# Side-chain changes in a minibinder against ribosomal protein L23

The target is the archaeal 50S ribosomal protein L23.

Target sequence: MVSNKKYKGSKHVLSMKSLIPSHREKRRYLLLKGKDLKKNFTNAIKEFVGILGLSEASPMWVKENIVSVNRKSLDKVKASLAIYSEKIELIKVSGTLKSLN

Starting minibinder sequence: SEEKEERQLSDLKIALKFLIIQMKELINSENFEDLERVVNLAERFMSKLKGKVEISKSNSFKDLAESEEFKEFYSLYKIVKAQFEKVKKENQ

All structures and effects on binding described here are computed predictions, not measurements.

## Helix 2 and the target surface around E47 and I83

The first trial makes the change R44Y in binder helix 2. The arginine forms a salt bridge with target E47, hydrogen-bonds to the backbone of I83 and rests against S85. The variant is predicted to bind far more weakly. Tyrosine keeps only the S85 contact, and binder K4 parts from target K87 and E89. A rigid, neutral ring is probably a poor substitute for a flexible, positively charged chain here.

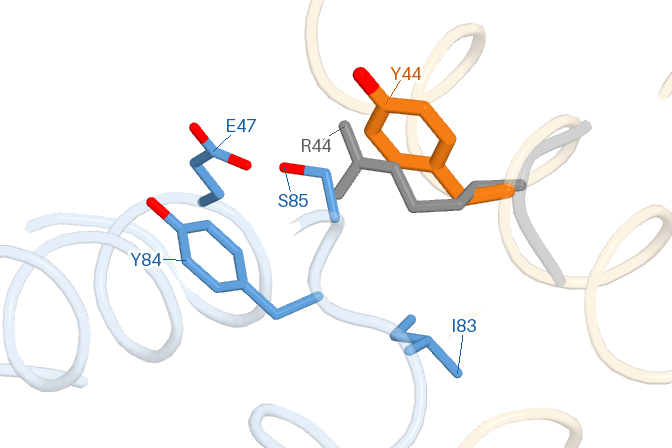
R44Y beside target E47, I83, Y84 and S85, with the old side chain in gray, the new one in orange and target residues in blue. Only one of the repeated predictions is pictured each time, with dashes for its possible hydrogen bonds; a bond that most other predictions lack is treated as absent in the text.

The second trial combines Q22H with R44F, replacing the same arginine and a helix 1 glutamine that hydrogen-bonds to the backbone of target F48. The pair is far inferior by the score to the starting design, which remains the current lead. The binder cannot be placed reliably on the target, so no contacts explain the loss or divide it between the changes.

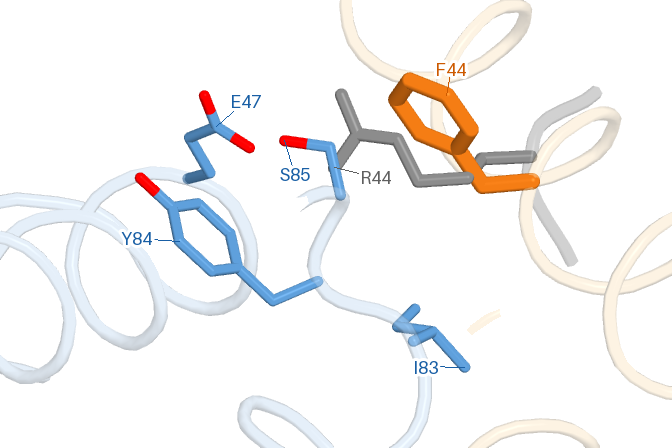
R44F with target E47, I83, Y84 and S85.

In the third trial, L41F replaces a helix 2 leucine lying against target E47, F48 and I83. The modelled interaction gets much weaker. Phenylalanine still meets F48 and I83 but no longer E47. Hydrophobicity alone appears insufficient, and the broad ring may fit this space less well than an aliphatic chain.

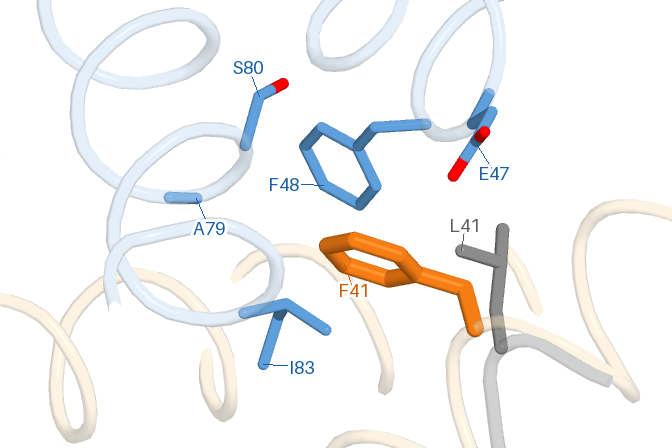
L41F among target E47, F48, A79 and I83.

The fourth trial pairs R44H with K48R. Binder R44 engages target E47, I83 and S85, while K48, a turn further along, touches I83 and hydrogen-bonds to the backbone of Y84. Together the changes are predicted to impair binding severely. H44 only grazes I83, although R48 bonds to the backbones of A82 and Y84 and binder D11 gains a salt bridge with target K78. Another ring at position 44 is the likelier cause, but its effect is not isolated.

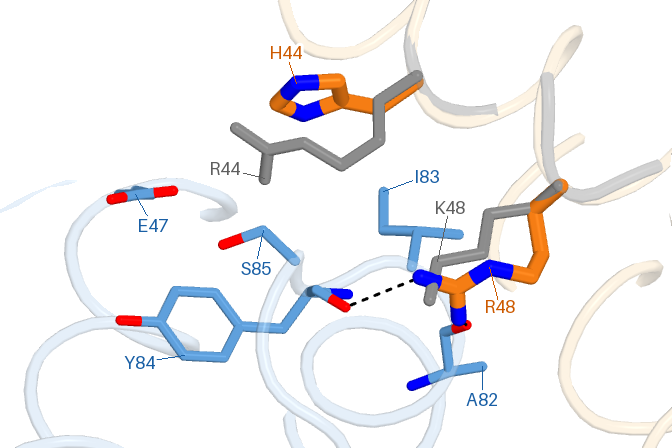
R44H and K48R with target E47, A82, I83, Y84 and S85.

## Helix 1 and the patch around target F48 and A79

The fifth trial introduces A15Y and R37E. The alanine, on helix 1, sits against target F48 and A79, and the arginine, on helix 2, hydrogen-bonds to the backbones of E47 and F48. This variant is predicted to bind much more weakly than the current lead, and no dependable arrangement of the complex emerges. Tyrosine may be too large, and glutamate cannot donate the arginine's hydrogen bonds, so either change could be responsible.

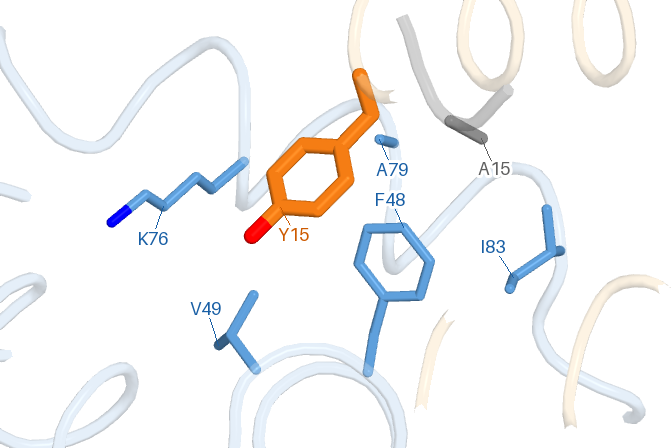
A15Y near target F48, V49, K76, A79 and I83.

The sixth trial changes that alanine alone, placing A15K at the contact with target F48 and A79. By the score, the result is far inferior. The binder's position is again uncertain, leaving no contacts to interpret. Plausibly, a long, charged side chain cannot be accommodated where a methyl group meets a nonpolar surface.

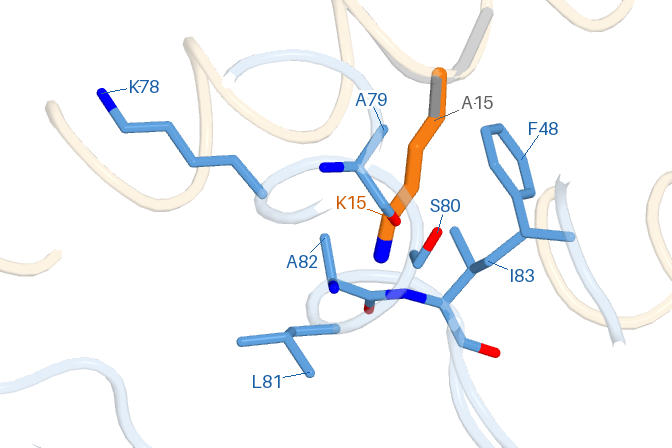
A15K laid onto the earlier design's pose, near target F48, K78, A79, A82 and I83.

The seventh trial makes I14L at the neighboring position, where isoleucine touches target D75 and A79. The change is predicted to improve binding, and the variant becomes the current lead. Leucine keeps D75 and contacts K78 in place of A79, while binder R44 adds packing against target I83. The two residues are isomers, so the gain probably comes from shape: branching further from the backbone may suit both the helix and the aliphatic stem of K78.

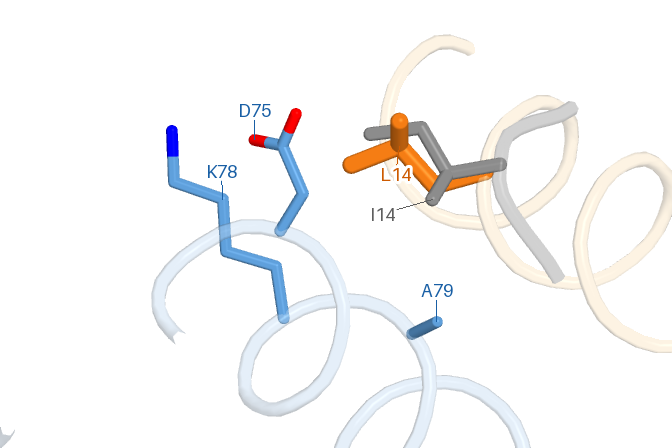
I14L with target D75, K78 and A79.

## Both helices along the target face

With L14 in place, the eighth trial adds A15V and L41M. The alanine contacts target F48 and A79, and the leucine contacts E47, F48 and I83. The modelled interaction gets stronger, and both changes pass into the current lead.

Valine retains the alanine's partners and also reaches I83, while methionine keeps only E47 and F48. Binder D11 now meets target A82, and binder Q22 and R37 meet V49. R37 loses its hydrogen bond to the E47 backbone, and binder K4 leaves both its salt bridge with target E89 and the like charge of K87. Valine may fill a small gap while flexible methionine adapts beside it, but neither can be credited separately.

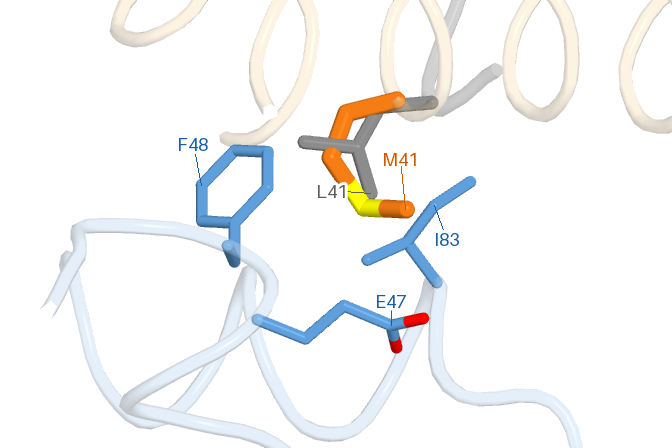
L41M with target E47, F48 and I83.

The ninth trial applies L14K and M41R. The leucine lies against target D75 and K78, and the methionine against E47 and F48. The variant is predicted to bind more weakly. K14 keeps the same partners but brings its charge close to that of K78, and R41 touches F48 and hydrogen-bonds to the E47 backbone. Binder F18 and K48 gain contacts, whereas D11, Q22 and R37 lose contact with target A82, V49 and E47, respectively. Repulsion at position 14, or charge beside a nonpolar ring at 41, could account for the decline.

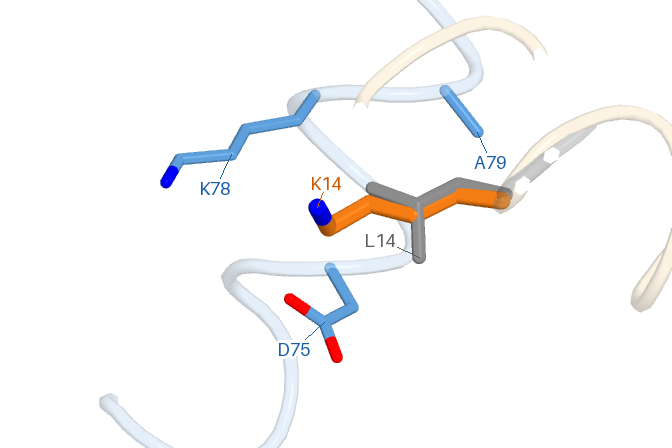
L14K beside target D75, K78 and A79.

In the tenth trial, R44K replaces the arginine that pairs with target E47 and both touches I83 and bonds to its backbone. Predicted binding is essentially unchanged, and the current lead keeps R44. Lysine still lies against I83 but forms neither the salt bridge nor the hydrogen bond, while binder K48 gains a bond to the backbone of target A82. The salt bridge thus seems dispensable in this background. The earlier rings may have suffered more from their shape or lack of positive charge than from losing that particular pairing.

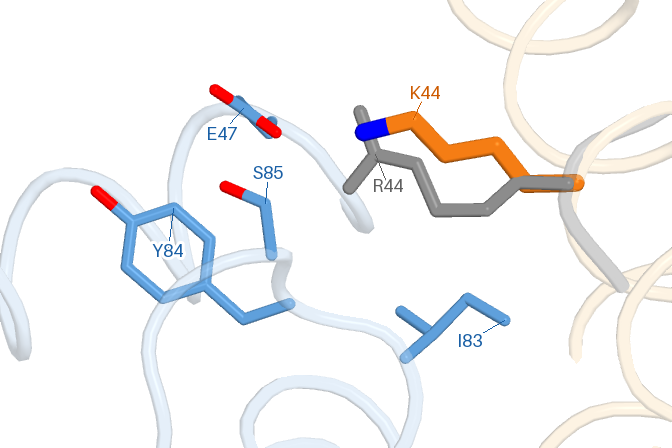
R44K with target E47, I83, Y84 and S85.

The eleventh trial combines L14K with Q22W. The leucine contacts target D75 and K78, and the glutamine bonds to the F48 backbone and touches V49. The combination is inferior by the score. K14 again sits near the like charge of K78, and tryptophan leans on F48 without the hydrogen bond or the V49 contact. Binder D11 and R37 lose contacts as F18 and K48 gain others. Both variants carrying K14 fall behind, which is consistent with repulsion, although neither tests it alone.

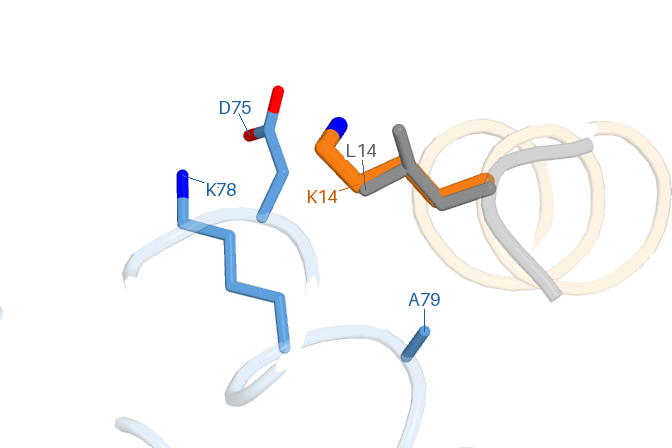
L14K with target D75, K78 and A79.

## Helix 2 away from the contact surface

The twelfth trial makes A42S and I55A, at helix 2 positions with no persistent target contact. The modelled interaction stays about as strong, and the changes are not kept. Neither new residue engages the target, which probably explains the lack of effect.

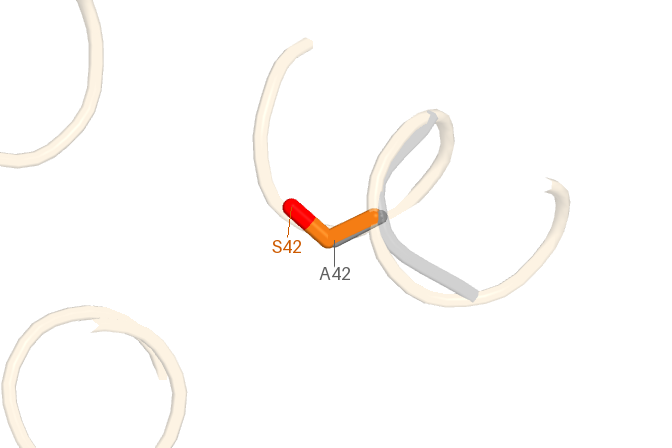
A42S, with no target residue near enough to be drawn.

The thirteenth trial, D34E, lengthens an acidic helix 2 residue that also lacks a steady partner on the target. The variant is comparable by the score, and the current lead stands. Glutamate finds no partner either. Binder Q22 loses its contact with target V49, suggesting that this contact contributes little by itself.

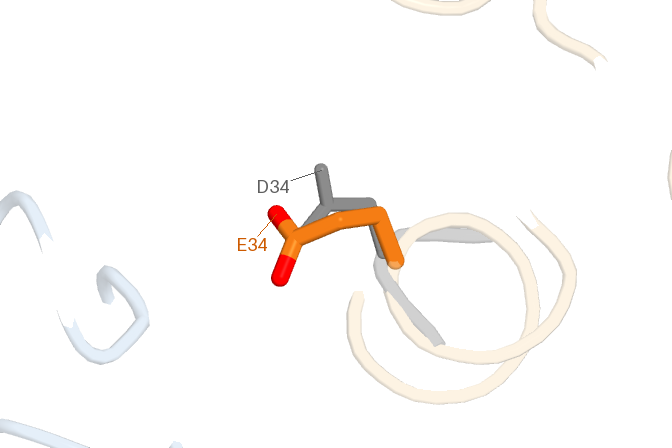
D34E, with no target residue within drawing range.

## Helix 1 opposite target D75 and toward the N terminus

The fourteenth trial joins V15F to F18Q. The valine touches target F48, A79 and I83, and the phenylalanine lies against F48, D75 and K76. The changes are predicted to impair binding greatly, and the binder adopts a different pose. F15 meets F48 and A79 but not I83, and Q18 engages only D75, to which it hydrogen-bonds. Crowding at position 15 would agree with the tyrosine and lysine variants, but removing the ring at 18 may matter as much.

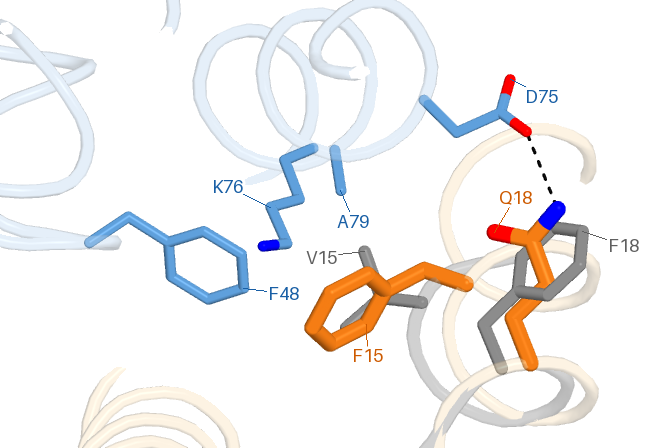
V15F and F18Q, with the old binder laid onto the new pose, near target F48, D75, K76 and A79.

In the fifteenth trial, F18Y adds a hydroxyl to the ring that contacts target F48, D75 and K76. The variant is predicted to bind about as tightly as the current lead, which retains F18. Tyrosine has the same partners, so the ring probably does the work and the hydroxyl is merely tolerated.

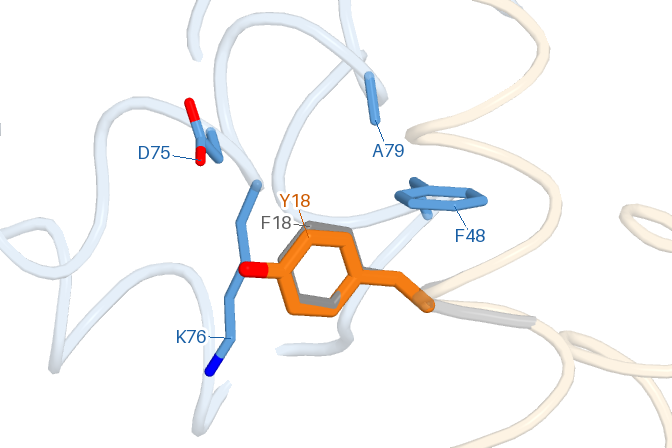
F18Y with target F48, D75, K76 and A79.

The sixteenth trial makes R7M early in helix 1, where the arginine has no lasting contact with the target. Predicted binding is much the same, and the change is not adopted. Methionine likewise makes no steady contact, as expected of a peripheral position.

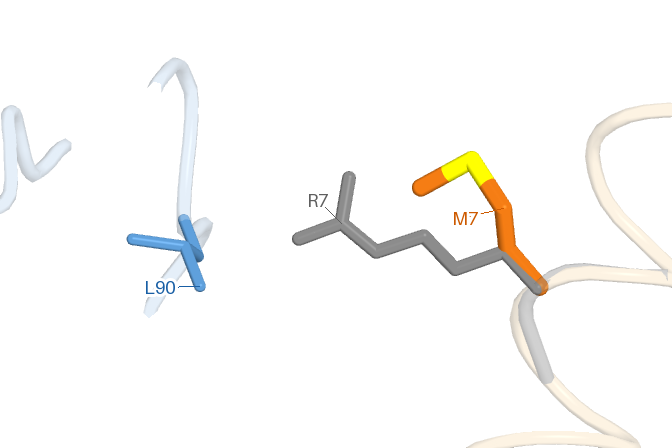
R7M with target L90.

## The resulting interface

The best design overall is that of the eighth trial, carrying I14L, A15V and L41M. It is far superior to the starting design by the score, and its interface is predicted with confidence.

Final sequence: SEEKEERQLSDLKLVLKFLIIQMKELINSENFEDLERVVNMAERFMSKLKGKVEISKSNSFKDLAESEEFKEFYSLYKIVKAQFEKVKKENQ

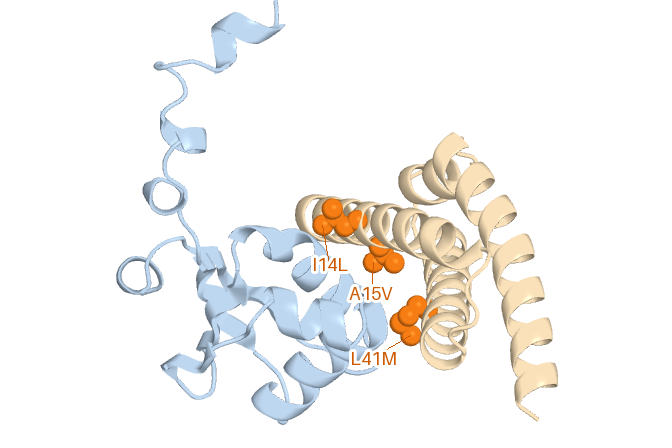
The whole final complex, with the target in pale blue, the binder in pale orange and the side chains changed by I14L, A15V and L41M as orange spheres.

The predictions favor a binder that covers target F48, A79 and I83 with closely fitting nonpolar side chains. On helix 1, this means leucine at 14 against target D75 and K78, a small hydrophobic residue such as valine at 15, and phenylalanine or tyrosine at 18. Binder L19 also touches F48 but is untested. On helix 2, position 41 suits an aliphatic chain, with methionine favored in combination with V15.

Polar residues border this patch. Binder Q22 and R37 hydrogen-bond to the backbone of target F48 and seem worth retaining, though neither is changed alone. Position 44 suits a long, positively charged side chain, either arginine or lysine, lying against target I83 alongside binder K48.

The predictions most clearly disfavor rings at binder positions 41 and 44 and lysine at 15. Paired changes also argue, less directly, against aromatic bulk at 15, loss of the ring at 18, and positive charge at 14 beside target K78. The changes tried at positions 7, 34, 42 and 55, outside the contact surface, offer no predicted gain.